# Shaping a nanobody against a cyanobacterial hydrogenase maturation protease

The surface this nanobody covers is a largely hydrophobic helical stretch, together with nearby loops, on a hydrogenase maturation protease from Cyanophyceae. All structures and outcomes here are computed rather than measured, so every verdict on binding is a prediction from a modelled interface.

Target sequence: MMDYLIIGFGNTLRGDDGVGPQVAEAIAQWQLANVRSRSVHQLTPELAAEIAQAQTVIFVDATVQGETVQWRAIAAGAEAPCTAHYADPRSLLVISQILYGRSPQAYELLIPAVDFSFGETLSETTKNNLKVALEKLKKILGSDLQKA

Starting nanobody: QVQLVESGGGSVQAGGSLRLSCAASGNISSFTLVGWFRQAPGKEREGVAALITRLRLPYYADSVKGRFTVSLDNAKNTVYLQMNSLKPEDTALYYCAARDRYSPGPPFAPGAYQYWGQGTQVTVSA

In silico complex, binder last:
Amino acid sequence: MMDYLIIGFGNTLRGDDGVGPQVAEAIAQWQLANVRSRSVHQLTPELAAEIAQAQTVIFVDATVQGETVQWRAIAAGAEAPCTAHYADPRSLLVISQILYGRSPQAYELLIPAVDFSFGETLSETTKNNLKVALEKLKKILGSDLQKA
Amino acid sequence: QVQLVESGGGSVQAGGSLRLSCAASGNISSFTLVGWFRQAPGKEREGVAALITRLRLPYYADSVKGRFTVSLDNAKNTVYLQMNSLKPEDTALYYCAARDRYSPGPPFAPGAYQYWGQGTQVTVSA
Repeated sequence: MMDYLIIGFGNTLRGDDGVGPQVAEAIAQWQLANVRSRSVHQLTPELAAEIAQAQTVIFVDATVQGETVQWRAIAAGAEAPCTAHYADPRSLLVISQILYGRSPQAYELLIPAVDFSFGETLSETTKNNLKVALEKLKKILGSDLQKA
Repeated sequence: QVQLVESGGGSVQAGGSLRLSCAASGNISSFTLVGWFRQAPGKEREGVAALITRLRLPYYADSVKGRFTVSLDNAKNTVYLQMNSLKPEDTALYYCAARDRYSPGPPFAPGAYQYWGQGTQVTVSA
């Protein structure tokens, strides 16, 4: 069982919507023990299998609400319809419990984003928020960062 | 005491459609999963479609994706399997099954299901 699973999600072809995947890719480069990261275009029900294997899951997403990086705990629940190709974070926790018999402690890390135009480049505002998000994750993952 | 009764089976030509129904005697939404399995002669029982009732989230075997649709009608206490573009390989005895909250497991693990119907035959001719 891993200590942390980081899942960064978003469409990397839509400007700042790629910030979640970029966080996940940066975490992967840290090569921390007992930490795994996933970079995906969107959340799918299949992720529940890996989510069930973590002690803590952190979902990293862009947000258009607020001006600062937000960290918040989430619990199992259905906030939007699930399909074979899409699930939200709270629904993934339900699937994890029903299919695999457990659900981890879970958080969202929400990164303010401003530009969703077609393209692979983050805005300067979102690049700055990305740096803040990575510093927060360094502190949260703390005991494992020394083994990079 | 939960009873599951399938209906809607029959014979159809390839390319045709059938809708299977599974009526439950108890509250079907109280189960965590409801689903459909099938067994052809000489083969093992295999999962076809399943639905996490709380999320209305379907799961499909690869062989039926895009052709079959599972759904739940709470008012009628019935699970449906809409089968389109049927192939001779779909010929089998089809079973409805339900799982309570005490038996977690993958959607197509037959051992995780406590309640089973008697089965309804589907035959698809070339």

Numbering runs sequentially along each chain rather than following an antibody scheme. Initially, the binder's CDR1 meets target Ile98 and Leu99, CDR2 lies mainly against target Val94, Ile95 and Leu99, and CDR3 reaches target Leu99 and Gly101. Every swap is made in the binder, and each variant is built on and compared with the reference, the best design so far.

## 1. Positions 52 and 104

Swapping Ile52 to Met and Pro104 to Glu is expected to hurt badly. In the reference, Ile52 rests on target Ile95 and Leu99, and Pro104 on target Gly101. The variant cannot be placed reliably, and the two swaps' effects cannot be separated.

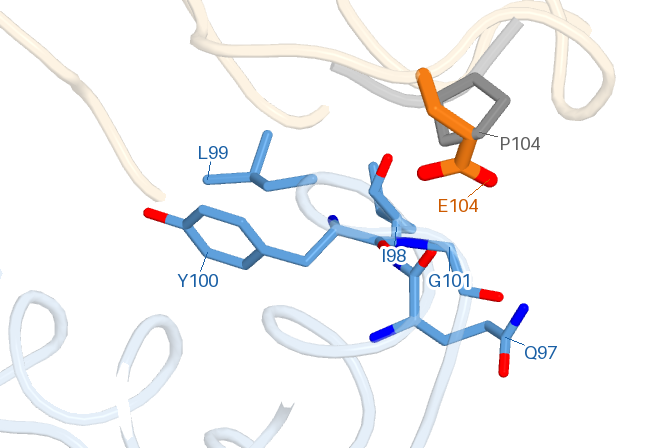
Pro104 to Glu, overlaid on the reference pose near target Gln97 to Gly101, with the old side chain gray, the new one orange and target residues blue. Here and below, any dashes link polar atoms that lie close in one sampled model; the text counts only contacts that most of the models share.

## 2. Position 106

Pro106 to Leu is expected to help. The proline only grazes target Leu99, whereas leucine reaches target Tyr100. This added nonpolar contact appears to outweigh the loss of binder Leu33 and Tyr59 packing against target Leu99. The variant becomes the reference.

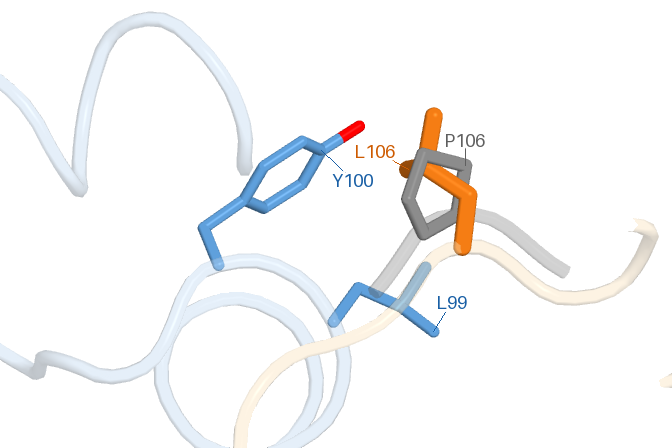
Pro106 to Leu beside target Leu99 and Tyr100.

## 3. Positions 32 and 104

Together, Thr32 to Val and Pro104 to Ser are expected to hurt severely. Thr32 lies against target Ile98, and Pro104 now against target Tyr100 and Gly101. One swap removes a hydroxyl and the other a rigid ring, but without a dependable model of the complex the cause stays open.

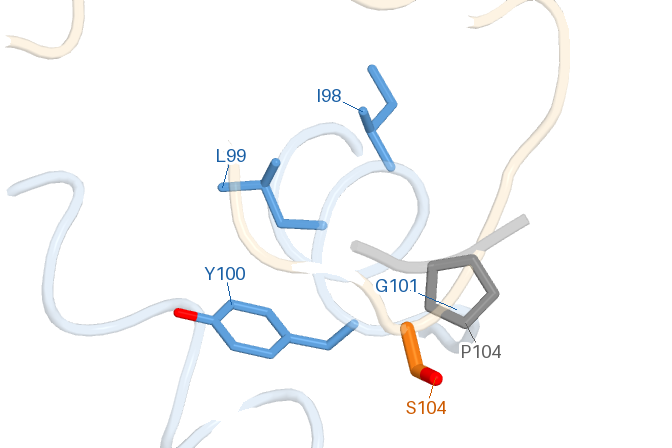
Pro104 to Ser near target Ile98 to Gly101.

## 4. Positions 102 and 107

The pairing of Tyr102 to Asn with Pro107 to Ala is also expected to hurt greatly. Tyr102 covers target Gln97 and Ile98, while Pro107 sits on target Leu99. Both replacements are smaller, and no convincing binding arrangement emerges, though neither can be blamed individually.

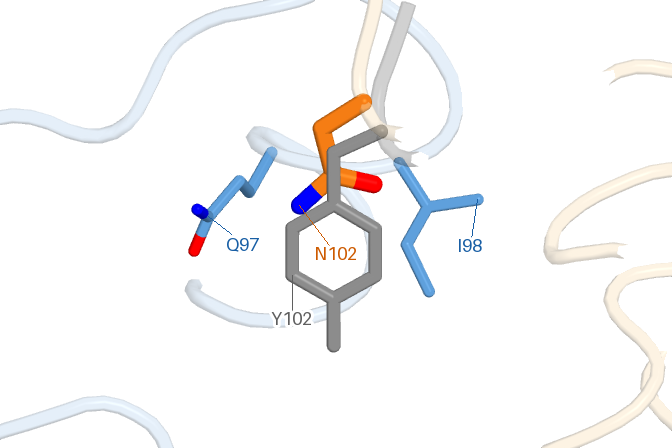
Tyr102 to Asn beside target Gln97 and Ile98.

## 5. Position 106

Leu106 to Ala is expected to hurt considerably. Leucine supplies the contact with target Tyr100, and with alanine the binder's placement becomes uncertain. A lone methyl group is probably too short to reach the aromatic ring.

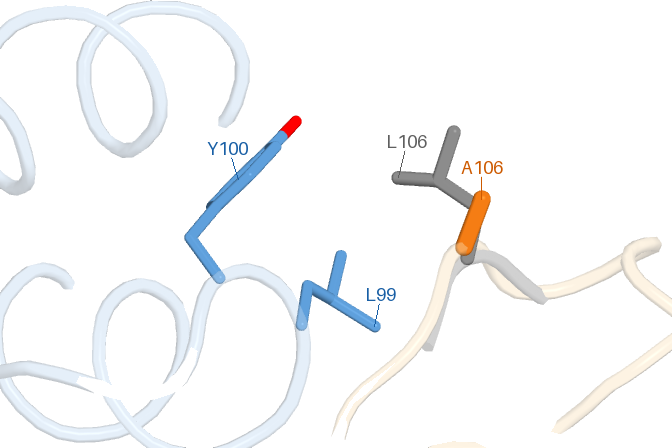
Leu106 to Ala, overlaid on the reference pose at target Leu99 and Tyr100.

## 6. Positions 55 and 103

Changing Leu55 to Phe and Ser103 to Phe is expected to hurt a great deal. Phe55 keeps leucine's contacts with target Ser91, Val94 and Ile95 and adds Glu79 and Cys82, but binder Leu57 loses target Ile95. Phe103, like the serine, only skims the target. The added bulk may disturb CDR2's fit, although the contacts hardly explain so large a decline.

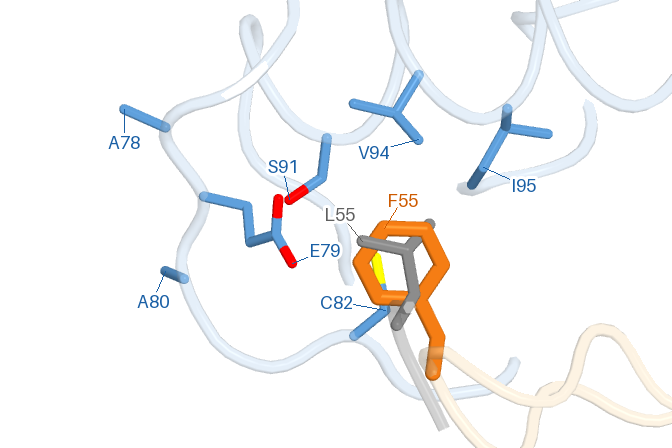
Leu55 to Phe among target Glu79, Cys82, Ser91, Val94 and Ile95.

## 7. Positions 57, 59 and 107

The combination of Leu57 to Asn, Tyr59 to Arg and Pro107 to Leu is expected to hurt. In the reference, Leu57 meets target Pro45, Cys82 and Ile95, Tyr59 brushes target Ile95 and Leu99, and Pro107 rests on target Leu99. The variant binds in a different modelled pose, where none of the replacements holds a lasting contact. Polar groups may suit this nonpolar patch poorly, but no swap is isolated.

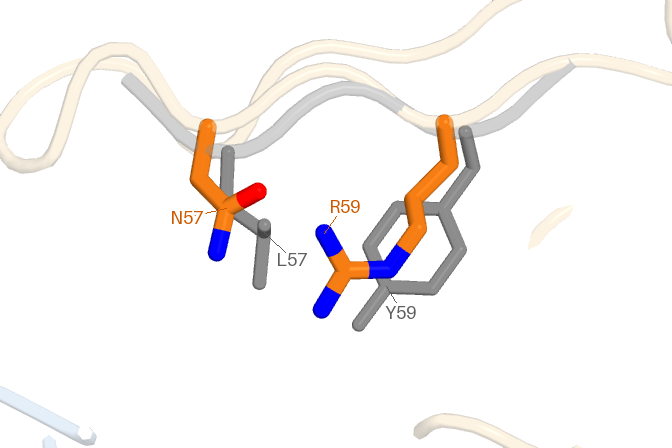
Leu57 to Asn and Tyr59 to Arg, with the reference overlaid on the variant's pose and no target residue near enough to draw.

## 8. Position 107

On its own, Pro107 to Asn is expected to hurt sharply. A polar amide replaces the ring lying against target Leu99, and the complex is no longer modelled with confidence. Proline may contribute both nonpolar surface and a backbone restraint that shapes CDR3.

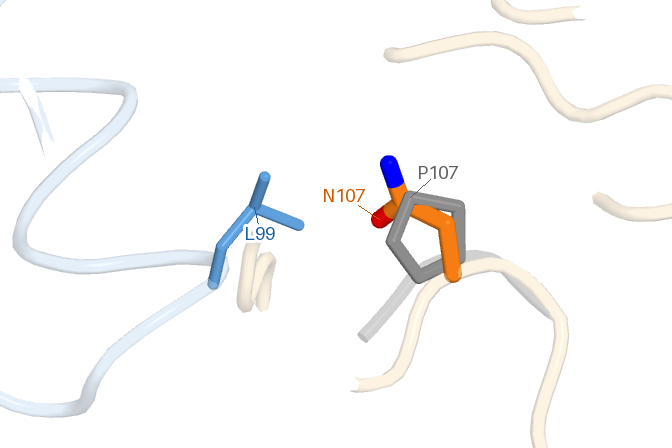
Pro107 to Asn, overlaid on the reference pose at target Leu99.

## 9. Position 107

Pro107 to Gly is likewise expected to hurt markedly. Glycine offers target Leu99 no side chain and frees the backbone, and the pose is again unreliable. Since alanine, leucine and asparagine also appear here only in poorer variants, proline itself seems to matter.

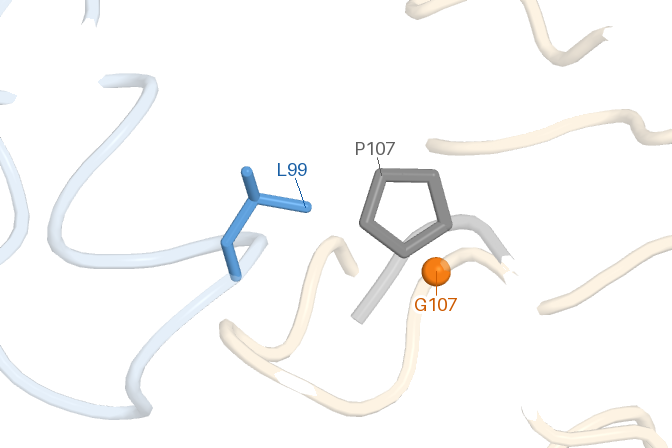
Pro107 to Gly, overlaid on the reference pose at target Leu99.

## 10. Positions 104 and 105

Introducing Pro104 to Phe with Gly105 to Trp is expected to hurt heavily. Pro104 touches target Tyr100 and Gly101, and Gly105 makes a backbone-to-backbone hydrogen bond with target Leu99. The variant finds no credible placement, perhaps because two large rings crowd a turn that must approach closely.

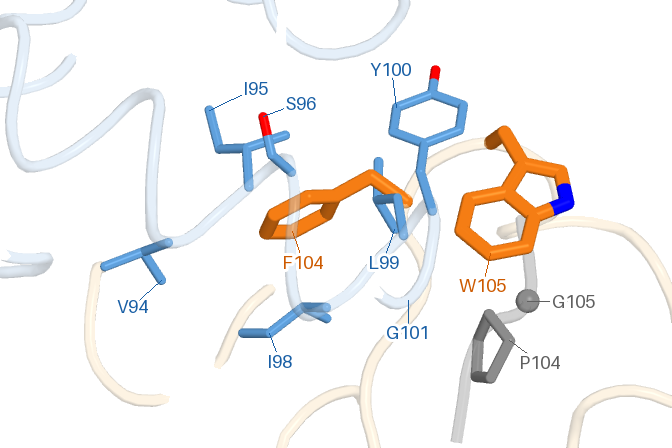
Pro104 to Phe and Gly105 to Trp, overlaid on the reference pose along target Val94 to Ser96 and Ile98 to Gly101.

## 11. Position 55

Leu55 to Lys is expected to hurt substantially. Leucine nestles against target Ser91, Val94 and Ile95, while the lysine variant has no well-defined pose. Burying a charge in this mostly nonpolar site would plausibly be costly.

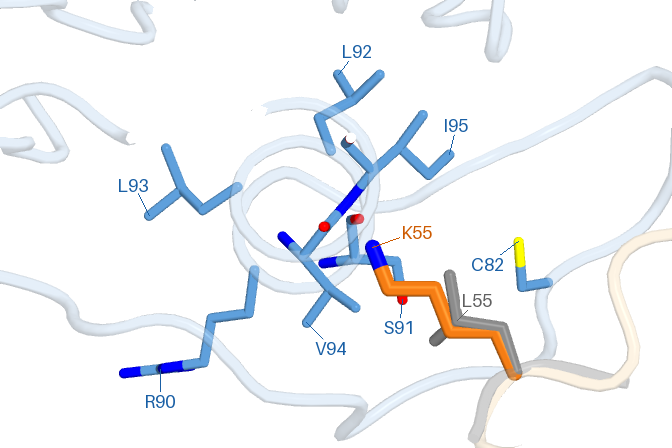
Leu55 to Lys, overlaid on the reference pose near target Cys82, Ser91, Val94 and Ile95.

## 12. Positions 99, 102 and 104

Made together, Arg99 to Phe, Tyr102 to Leu and Pro104 to Phe are expected to hurt badly. Binder Arg99 hydrogen-bonds to the backbone of target Ile98, which a phenylalanine side chain cannot do. The contacts of Tyr102 with target Gln97 and Ile98, and of Pro104 with target Tyr100 and Gly101, are also at stake. With no trustworthy pose, the loss cannot be apportioned.

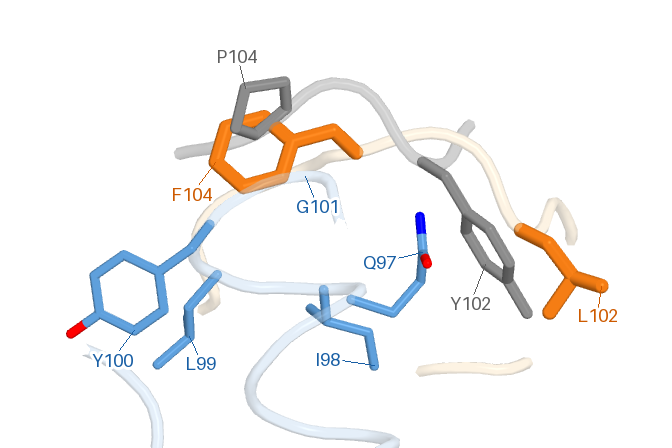
Pro104 to Phe and Tyr102 to Leu near target Gln97 to Gly101.

## 13. Positions 33 and 102

Leu33 to Met with Tyr102 to Ser is expected to help. Leu33 has no persistent contact, but the longer, flexible methionine reaches target Leu99. Ser102 gives up tyrosine's packing on target Gln97 and Ile98, which is evidently dispensable here. Two backbone-to-backbone hydrogen bonds also appear, joining binder Leu55 to target Cys82 and binder Gly105 to target Ile98. The loops may be settling closer, though neither swap can claim the gain alone. Both pass into the new reference.

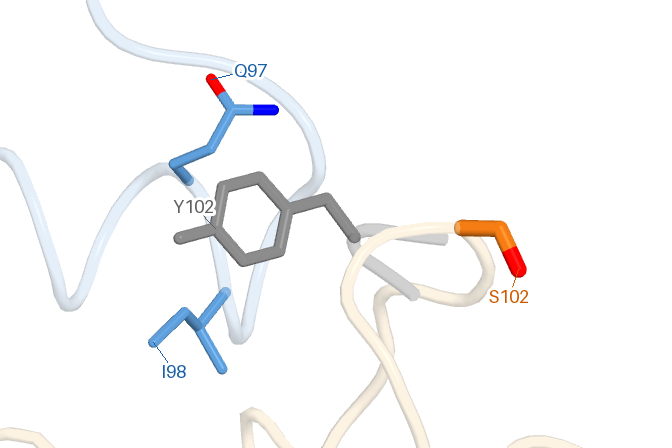
Tyr102 to Ser near target Gln97 and Ile98.

## 14. Positions 54, 104 and 109

The swaps Arg54 to Glu, Pro104 to Ser and Ala109 to Asp are jointly expected to help. Glu54 keeps arginine's contact with target Val94 and adds packing and a hydrogen bond to the backbone at target Ala78. Ser104 trades proline's contact with target Gly101 for a light brush along Gln97 to Gly101, and position 109 makes no stable contact before or after. Binder Leu57 gains target Tyr86 and loses Pro45, while binder Leu55 loses its bond and packing with target Cys82.

The new anchor at Ala78 is a plausible but unisolated cause. Tolerance of Ser104 also casts suspicion on Val32 in variant 3, although the background differs. All three swaps enter the reference.

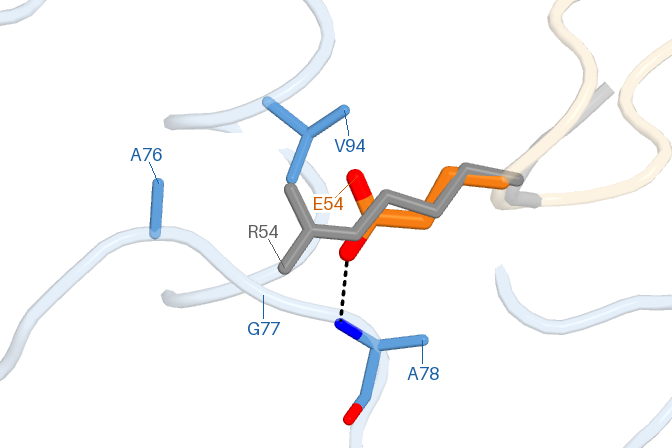
Arg54 to Glu beside target Ala76, Gly77, Ala78 and Val94.

## 15. Position 103

Ser103 to Leu is expected to make little difference. Neither side chain engages the target consistently, so the extra hydrophobic surface probably goes unused. The reference keeps its serine.

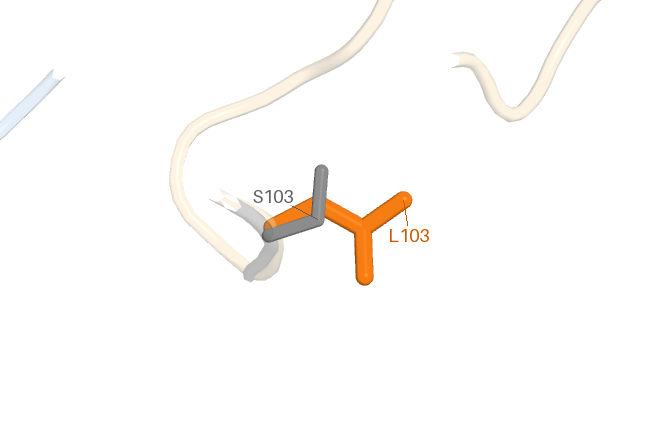
Ser103 to Leu, with no target residue near enough to draw.

## The resulting design and what the target favors

Variant 14 is the best overall, with a confidently modelled interface and far better predicted binding than the start. It carries Met33, Glu54, Ser102, Ser104, Leu106 and Asp109.

Final nanobody: QVQLVESGGGSVQAGGSLRLSCAASGNISSFTMVGWFRQAPGKEREGVAALITELRLPYYADSVKGRFTVSLDNAKNTVYLQMNSLKPEDTALYYCAARDRSSSGLPFDPGAYQYWGQGTQVTVSA

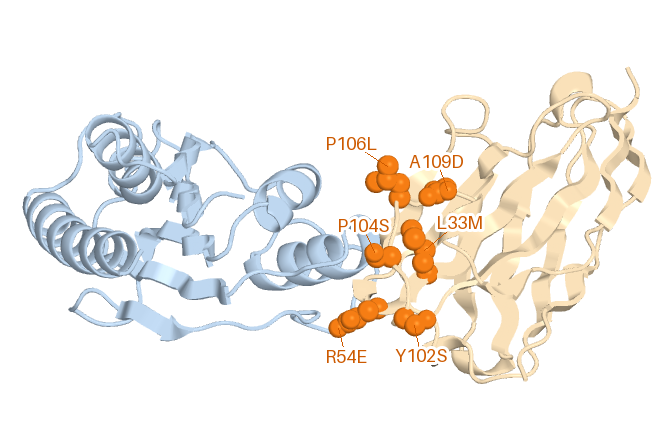
The final complex, with the target pale blue, the binder pale orange and side chains that differ from the start as orange spheres.

The predictions favor a mostly aliphatic cover for the target's helical stretch. Binder Leu55 and Leu57 share target Ile95, and Ile52, Met33 and Pro107 gather around target Leu99. Binder Thr32 and Ile52 meet target Ile98, while Leu106 reaches target Tyr100. Single swaps most clearly support leucine at 55 and 106 and proline at 107.

The favored polar contacts are to the target's backbone: binder Glu54 to Ala78, binder Arg99 to Ile98, and binder Gly105 to Ile98 and Leu99. Small serines suffice at binder positions 102 to 104. The predictions argue against a positive charge at 55, a shortened side chain at 106 and replacing Pro107. Less certainly, because the swaps come in groups, they also disfavor aromatic bulk at 55, 104 and 105 and a polar residue at 57.